# Mutating an antibody Fv against a bacterial response regulator

The target is a bacterial two-component system response regulator: MLARILIVEDHPDSREILRIQIERLGYGVIEARSGEEAIEKALAQNPDLIIMDLRLPGINGIEATVVLKQSSNTSHIPVIAHSASREENCKAEALKAGMVEFLPKPTPPKVFAEVLQRHLGMSTEGQYRRAGGN

The starting Fv, with each chain numbered sequentially, is: VH: EVQLVESGGGVVQPGGSLRLSCVASGFTVSDNGMNWVRQAPGKGLEWVAFVLFGVNSKYYAESVRGRFTISRDDSKNTVFLQMDSLRPEDTAIYYCAKLGFVFPGLKLRLYFDHWGQGTLVTVSS VL: QSALTQPASVSGSPGQSITISCTGTTSNVGRDKGVSWYQQHPGKAPKAIIFDDSKRPSGISNRFSGSKFGNTASLTISGLQAEDEADYYCAAQPKLFTWLFGGGTKVTVL

In silico complex, binder last:
């Protein structure tokens, strides 16, 4: 079963580029164009990871992340900030909201792949699977 | 056992300032959305301000934008409303209200699930 | 100043059913964000009785029911009792973190 990644990006060209990049890494893609849509799709489709642009129409990516951490259905999903912002206080706010990583735009494809792999498939502390399967 | 206790109301002249406090118990303000809602004498409810937990995002009704500031002190489990440039039409009971985040059918829904008893602000010369 | 429209008053006899309407627009009541309802007895704080159009918080009697069709939400009180005499307010969200209340409806039990 392929891991499914929710990408949240309001600019259509940037969103298409990111979709192609994620698909080439072997992941499924769910798309959202706003913070409200990100919340809706995370609840409905339960992605394995979220790549969240911090600047979005309506509520921003940090606000969306804070809301996602309120539901037991979505609070466990790692959220990676993906932002053109270079402000240090923006990174601090993202981490305080519960994001696990802050990636600038642009991020080299190799670094992107490594960050995704780190948060999708490695932590045994976060695993809730029983030994020997179900 | 959620409780909200407002204080700081009183009588003030037009153009004056007041700071309201809302002390919470039974939950932490740092994990919840907090609101002020007011009710002028003999009138209906009017939403005033909201602060989102975990971040410093703040939202205001148009009628108070630029004059009122919502804030919180997480170490004291307290929410504040700083009211500046007060007008007679700001005369009201001010309620502190907790925003409930619920997820029926895996959809985000919001409502004011707990209310304080209110504090009276009177703006008159 | 765009309060949602509610009747100013509604009255009924004990045991009857009454319905309170709350009319807005596609930009508030008509949004898929849910309408909530609040009961306020004289001199008391409001109390939530309905959220998400039709759901009751814990402890609220099933005599209170809610519905929504298009841009109009409705609160129905069945088996009307003396303690139901209060003011009732609907609320909707023009945006995710902003709220708009109805003007309120005074319910009188005859």
């Amino acid at each position: 079963m392929l891991a499914r990644i929710l990408i949240v990006e309001d600019h259509p060209d940037s969103r298409e580029i990111l979709r192609i990049q994620i698909e080439r890494l072997g992941y499924g893609v769910i798309e959202a164009r706003s913070g409200e849509e990100a919340i809706e799709k995370a609840l409905a489709q339960n992605p394995d990871l979220i790549i969240m642009d911090l600047r979005l129409p309506g509520i921003n990516g940090i606000e969306a992340t804070v809301v996602l951490k309120q539901s037991s259905n979505t609070s466990h999903i790692p959220v990676i900030a993906h932002s053109a912002s270079r402000e240090e206080n923006c990174k601090a706010e993202a981490l305080k909201a519960g994001m696990v990583e802050f990636l600038p735009k642009p991020t080299p494809p190799k670094v992107f792949a490594e960050v995704l792999q780190r948060h999708l498939g490695m932590s045994t502390e976060g695993q809730y699977r029983r030994a020997g399967g179900n | 056992e959620v409780q909200l206790v407002e204080s700081g109301g009183g009588v003030v002249q037009p153009g004056g300032s007041l700071r309201l406090s809302c002390v919470a118990s039974g939950f932490t303000v740092s994990d919840n959305g907090m609101n002020w809602v007011r009710q002028a004498p003999g009138k209906g409810l009017e939403w005033v301000a909201f602060v989102l937990f975990g971040v410093n995002s703040k939202y205001y009704a148009e009628s108070v934008r630029g004059r009122f500031t919502i804030s919180r002190d997480d170490s004291k489990n307290t929410v504040f409303l700083q009211m500046d440039s007060l007008r007679p039409e700001d005369t009201a009971i001010y309620y502190c209200a907790k925003l409930g985040f619920v997820f029926p059918g895996l959809k985000l829904r919001l409502y004011f699930d707990h209310w304080g008893q209110g504090t009276l602000v009177t703006v008159s010369s | 100043q765009s309060a949602l429209t509610q009747p100013a008053s509604v009255s009924g006899s004990p045991g009857q059913s009454i319905t309170i309407s709350c009319t807005g627009t596609t930009s508030n009541v008509g949004r898929d964000k849910g309408v909530s309802w609040y009961q306020q007895h004289p001199g008391k704080a409001p109390k939530a009785i309905i959220f998400d159009d039709s759901k009751r918080p814990s402890g609220i009697s099933n005599r209170f029911s809610g519905s929504k069709f298009g841009n109009t939400a409705s609160l129905t009180i069945s088996g009307l009792q003396a303690e139901d005499e209060a003011d009732y307010y609907c609320a909707a969200q023009p945006k995710l973190f902003t709220w708009l209340f109805g003007g309120g409806t005074k319910v009188t039990v005859l």

All structures and outcomes here are computed predictions, and none has been measured in the laboratory.

1. Does heavy-chain L106I/light-chain K33F improve recognition of the target? In the starting Fv, our first working design, heavy-chain Leu106 rests against target Leu43 and Asn73, and light-chain Lys33 forms a salt bridge with target Glu36. Result: No, predicted recognition is far worse. The mutant cannot be placed reliably on the target. One mutation moves a branch point in a hydrophobic side chain and the other removes a charge, but their effects cannot be separated here.

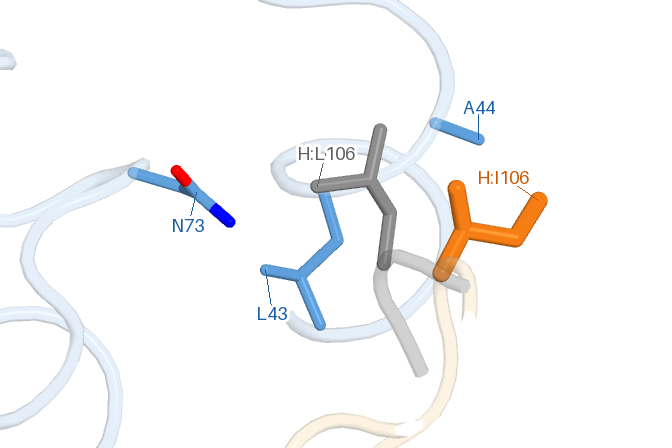
Heavy-chain L106I is shown near target Leu43, Ala44 and Asn73, with the old side chain gray, the new one orange and target residues blue. Only one of the repeated predictions is pictured each time, with dashes for its possible hydrogen bonds; the discussion ignores those that don't recur across predictions.

2. If the budget covers only mutants that improve binding, does heavy-chain V55I/F101P qualify? Val55 sits against target Ile62 and Val66, while Phe101 just grazes target Val67. Result: It doesn't; predicted binding falls steeply. No dependable bound structure emerges. Isoleucine might crowd the target helix, or proline might distort CDR-H3, and neither is tested alone.

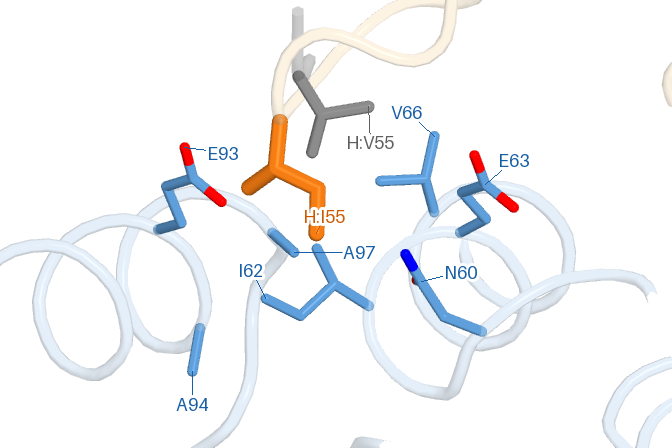
Heavy-chain V55I is overlaid on the working design's pose, near target Ile62, Glu63, Val66 and Ala97.

3. What consequence does heavy-chain L106G have for binding? Leu106, in CDR-H3, contacts target Leu43 and Asn73. Result: Binding is predicted to become weaker. Gly106 keeps only a faint contact with Leu43. The likely cost is the loss of leucine-against-leucine packing, and glycine may also loosen the loop.

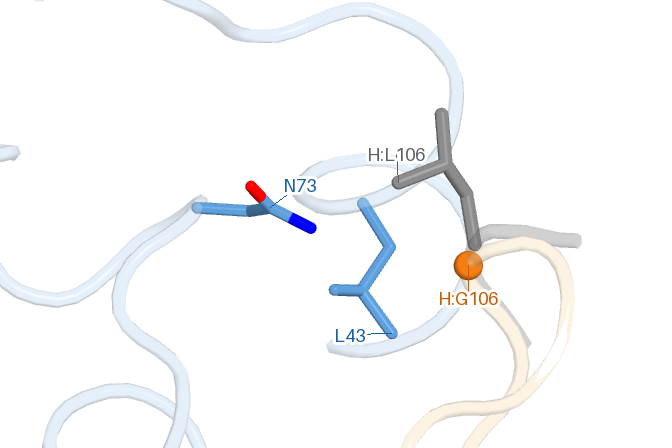
Heavy-chain L106G is shown with target Leu43 and Asn73.

4. How does heavy-chain G100V/light-chain N28D affect complex formation? Neither Gly100 in CDR-H3 nor Asn28 in CDR-L1 has a lasting contact with the target. Result: Complex formation is predicted to be favoured, and this mutant becomes the working design. The new residues make no lasting contact either, and light-chain Arg31 and Lys33 lose their salt bridges to target Glu36, so the contacts do not explain the gain. Valine may stiffen CDR-H3, but either mutation could be responsible.

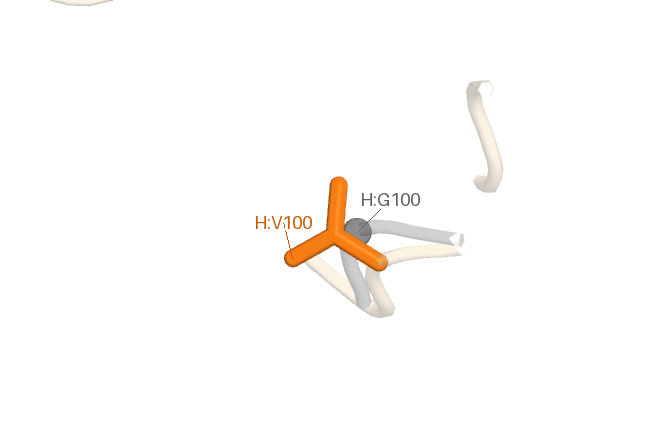
Heavy-chain G100V is shown, with no target residue near enough to draw.

5. Does heavy-chain L99G weaken or strengthen association with the target? Leu99 lies at the start of CDR-H3 and does not consistently touch the target. Result: It weakens the predicted association. Gly99 also stays off the target, although heavy-chain Leu106 now reaches target Ala44 and light-chain Phe97 reaches target Glu63. These additions do not account for the decline; perhaps Leu99 supports the loop from within the antibody.

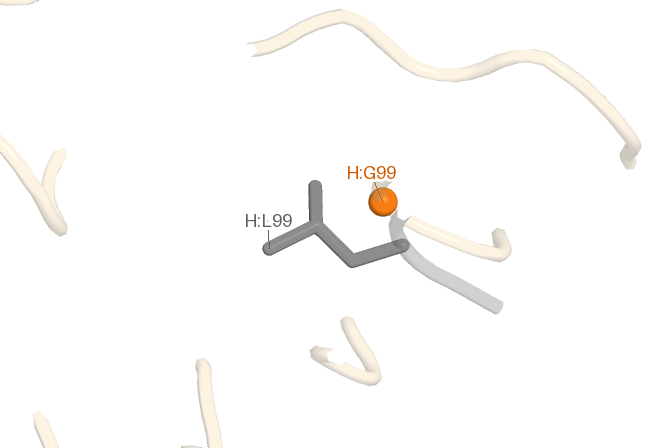
Heavy-chain L99G is shown, with no target residue within drawing range.

6. Does heavy-chain F53I/K107Y strengthen the antibody's hold on the target? Phe53 in CDR-H2 lies against target Val66 and Gln70, and Lys107 in CDR-H3 brushes target Leu43. Result: No, modelled binding gets much weaker. The bound arrangement is too uncertain to give new contacts. A beta-branched residue at 53 or a bulky ring at 107 may fit poorly, but the pair does not reveal which.

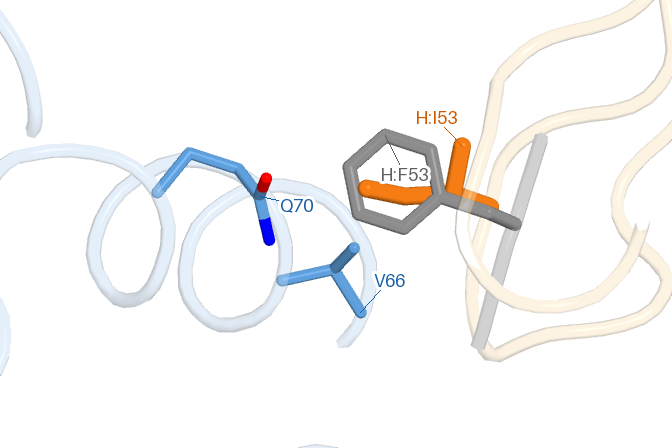
Heavy-chain F53I is overlaid on the working design's pose, beside target Val66 and Gln70.

7. Does heavy-chain F103R/L106F confer improved recognition? In CDR-H3, Phe103 nestles against target Leu43, Gln70 and Ser71, and Leu106 meets target Asn73. Result: No, recognition is predicted to worsen greatly. The antibody finds no convincing position on the target. Charged arginine is plausibly a poor substitute for a phenyl ring beside Leu43, though the extra bulk at 106 may contribute.

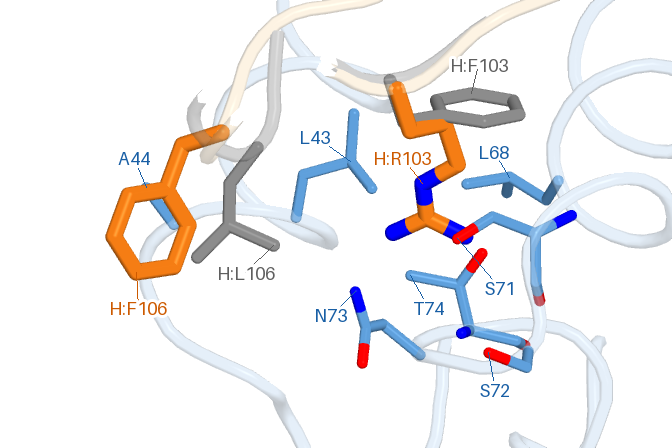
Heavy-chain F103R/L106F is overlaid on the working design's pose, near target Leu43, Ala44, Ser71 and Asn73.

8. Does heavy-chain G54Y qualify for a budget reserved for improved binders? Gly54 in CDR-H2 makes only glancing contact with target Lys96. Result: It doesn't; computed binding drops sharply. There is no trustworthy complex to inspect. Glycine takes little room and allows backbone angles that other residues resist, so tyrosine may crowd the site or strain this turn.

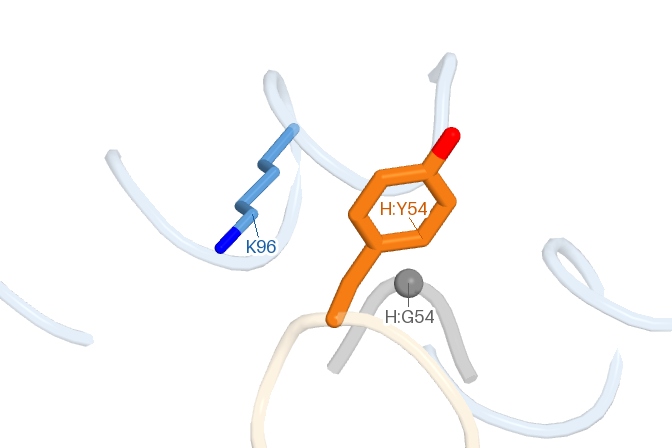
Heavy-chain G54Y is overlaid on the working design's pose, next to target Lys96.

9. What does heavy-chain F103L do to binding? The Phe103 ring spans target Leu43, Gln70 and Ser71. Result: Predicted binding becomes much weaker. The mutant has no well-defined docking position, and this time a single mutation is responsible. Because leucine is also hydrophobic, the site seems to need something more, probably the size and flat face of the ring.

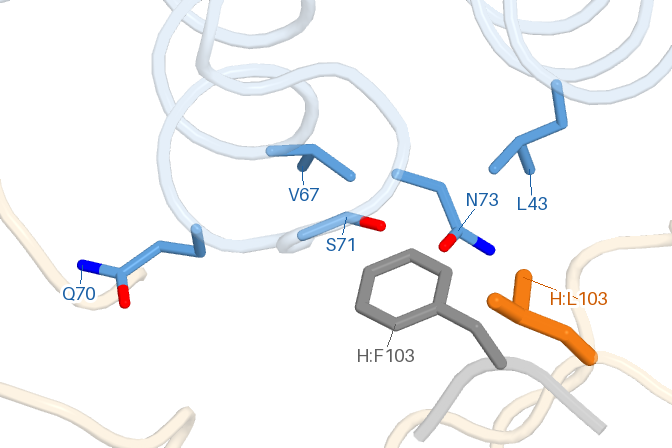
Heavy-chain F103L is shown with target Leu43, Val67, Gln70, Ser71 and Asn73.

10. What outcome would you predict for complex formation with light-chain K33Y? In the working design, Lys33 of CDR-L1 no longer has a persistent target contact. Result: Complex formation is predicted to be favoured, and K33Y joins the working design. Tyr33 lightly touches target Glu36, which is too little to explain the gain. With the salt bridge already gone, giving up the charge probably costs little, and the ring may help organise the neighbouring loops.

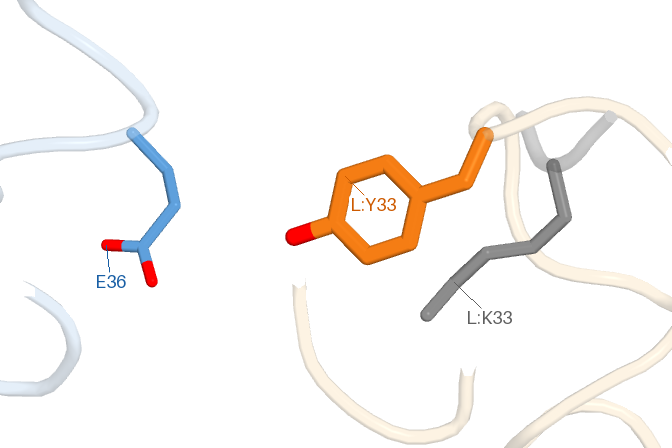
Light-chain K33Y is shown with target Glu36.

11. Does heavy-chain F103M weaken or strengthen the association? Phe103 still presses against target Leu43, Gln70 and Ser71. Result: It greatly weakens the modelled association. No new contacts can be assigned with confidence. Methionine is long and nonpolar, but its flexible chain apparently replaces a rigid aromatic surface no better than leucine does.

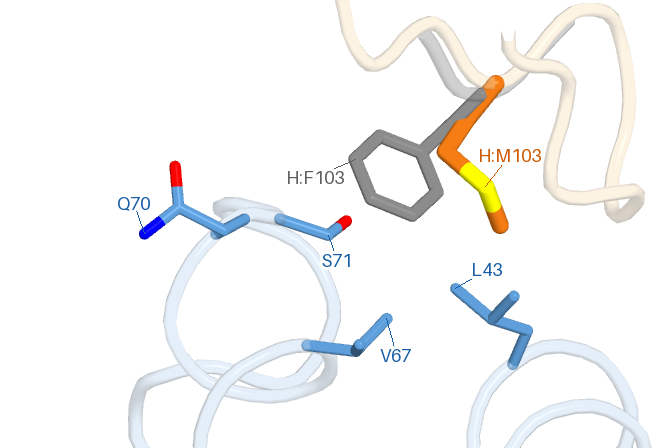
Heavy-chain F103M is overlaid on the working design's pose, among target Leu43, Val67, Gln70 and Ser71.

12. Does heavy-chain Y59L tighten the hold on the target? Tyr59 in CDR-H2 both lies against target Glu63 and hydrogen-bonds to it. Result: No, binding is expected to get weaker. Leu59 has no stable target contact, although heavy-chain Val55 picks up target Ala97 and light-chain Phe97 picks up target Val67. Leucine lacks tyrosine's reach and its hydroxyl donor for the carboxylate, and the added packing apparently does not compensate.

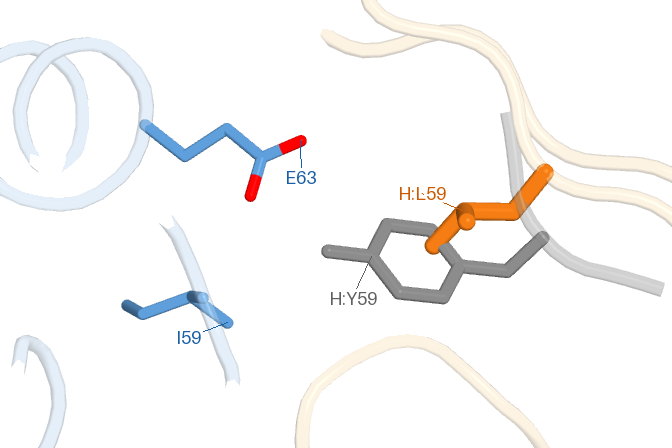
Heavy-chain Y59L is shown with target Ile59 and Glu63.

13. Does heavy-chain F103L/K107I give better recognition of the target? Phe103 contacts target Leu43, Gln70 and Ser71, while Lys107 only skims Leu43. Result: No, predicted recognition is much poorer. No reliable binding mode appears. F103L alone is similarly damaging in mutant 9, so it probably drives this loss, and a hydrophobic residue at 107 does not rescue it.

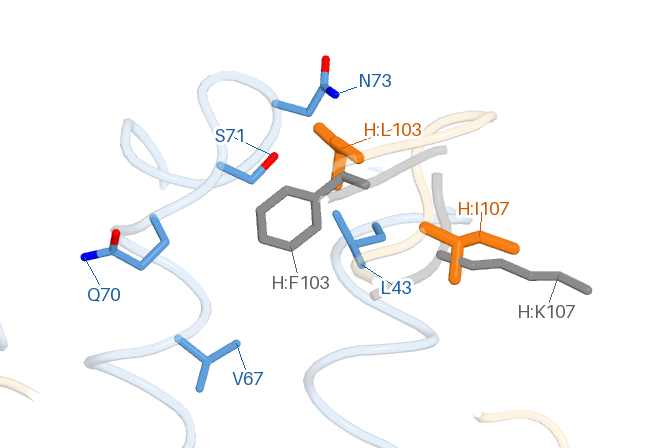
Heavy-chain F103L/K107I is overlaid on the working design's pose, near target Leu43, Val67, Gln70 and Ser71.

14. With funds only for better binders, does heavy-chain L106G/light-chain L96Y qualify? Leu106 touches target Leu43 and Asn73, and Leu96 in CDR-L3 touches target Glu36 and Ile59. Result: It doesn't; predicted binding goes down. Tyr96 keeps the same partners, whereas Gly106 merely grazes target Glu40 and Leu43. Light-chain Phe97 gains contact with target Glu63, but heavy-chain Phe103 loses target Gln70. Mutant 3 points to L106G as the likely cause, leaving the effect of L96Y unresolved.

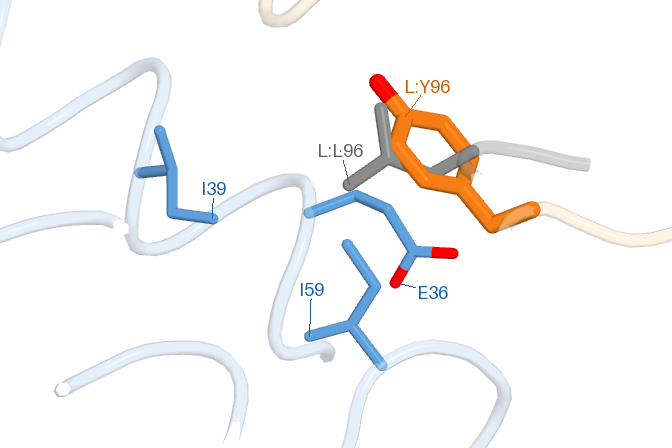
Light-chain L96Y is shown with target Glu36, Ile39 and Ile59.

15. What consequence does heavy-chain F53P have for binding? Phe53 leans on Val66 and Gln70 of the target helix. Result: Binding is predicted to become stronger, and F53P enters the working design. Pro53 retains only Val66, but heavy-chain Val55 now reaches target Lys96 and Ala97, and heavy-chain Asn56 makes a backbone hydrogen bond with target Glu93. Elsewhere, heavy-chain Leu106 loses target Asn73, heavy-chain Leu108 loses target Ile39, and light-chain Leu96 loses target Glu36. Proline may hold CDR-H2 in a shape that lets its neighbours engage the helix carrying Glu93, outweighing those losses.

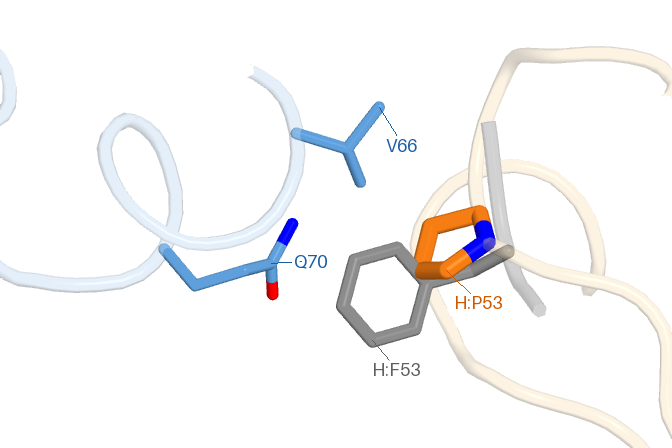
Heavy-chain F53P is shown with target Val66 and Gln70.

16. How does complex formation respond to heavy-chain N56A/F103L? Asn56 has its backbone hydrogen bond with target Glu93, and Phe103 now contacts target Leu43, Val67, Gln70 and Ser71. Result: Complex formation is predicted to be strongly disfavoured. The mutant's placement is too uncertain to interpret. Alanine can in principle keep a backbone bond, so the missing ring is the likelier cause, as in mutant 9, though N56A is not tested alone.

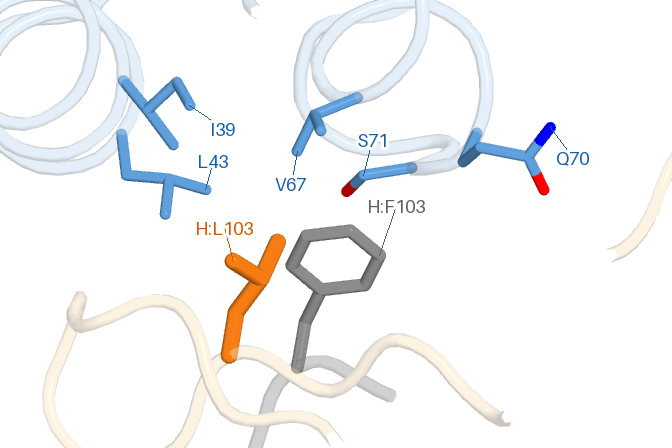
Heavy-chain F103L is shown with target Ile39, Leu43, Val67, Gln70 and Ser71.

The best design overall is mutant 15, which carries heavy-chain F53P/G100V and light-chain N28D/K33Y. Its predicted binding is far better than that of the starting Fv, and its interface is modelled with confidence.

Its sequence is: VH: EVQLVESGGGVVQPGGSLRLSCVASGFTVSDNGMNWVRQAPGKGLEWVAFVLPGVNSKYYAESVRGRFTISRDDSKNTVFLQMDSLRPEDTAIYYCAKLVFVFPGLKLRLYFDHWGQGTLVTVSS VL: QSALTQPASVSGSPGQSITISCTGTTSDVGRDYGVSWYQQHPGKAPKAIIFDDSKRPSGISNRFSGSKFGNTASLTISGLQAEDEADYYCAAQPKLFTWLFGGGTKVTVL

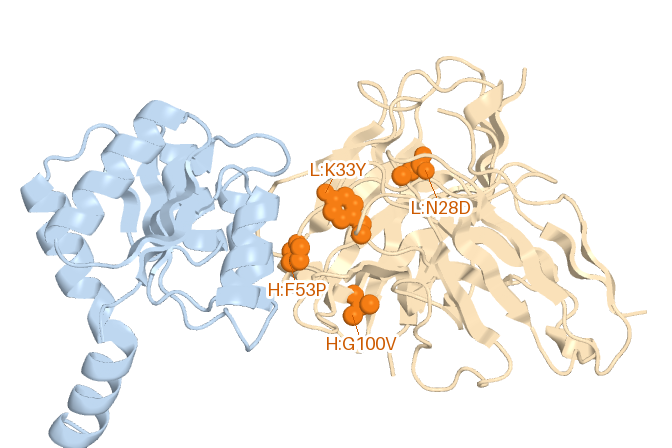
The whole final complex is shown with the target pale blue, the antibody pale orange and side chains that differ from the start as orange spheres.

What does this target want from a binder? The predictions favour mostly hydrophobic coverage of the target helix spanning Ile62 to Gln70, together with nearby Leu43 and Ile59. The clearest preference is for phenylalanine at heavy-chain 103, against target Leu43, Val67, Gln70 and Ser71. Heavy-chain Leu52, Pro53 and Val55 cover target Val66, heavy-chain Leu108 meets Val67, and heavy-chain Phe101 meets Gln70. Light-chain Leu96 and Phe97 supply nonpolar side chains for target Ile59.

The favoured polar contacts are hydrogen bonds from heavy-chain Ser57 and Tyr59, both hydroxyl-bearing residues, to target Glu63. Proline at heavy-chain 53 brings a further bond, from Asn56 in the same loop to target Glu93. Salt bridges to target Glu36 appear dispensable. Positions with little or no target contact also matter: the predictions prefer light-chain Tyr33, and heavy-chain Val100 paired with light-chain Asp28.

The predictions argue against replacing heavy-chain Phe103, even with leucine or methionine. In the same chain, they disfavour trimming Leu99 or Leu106 to glycine, exchanging Tyr59 for leucine, and putting a bulky tyrosine in place of Gly54.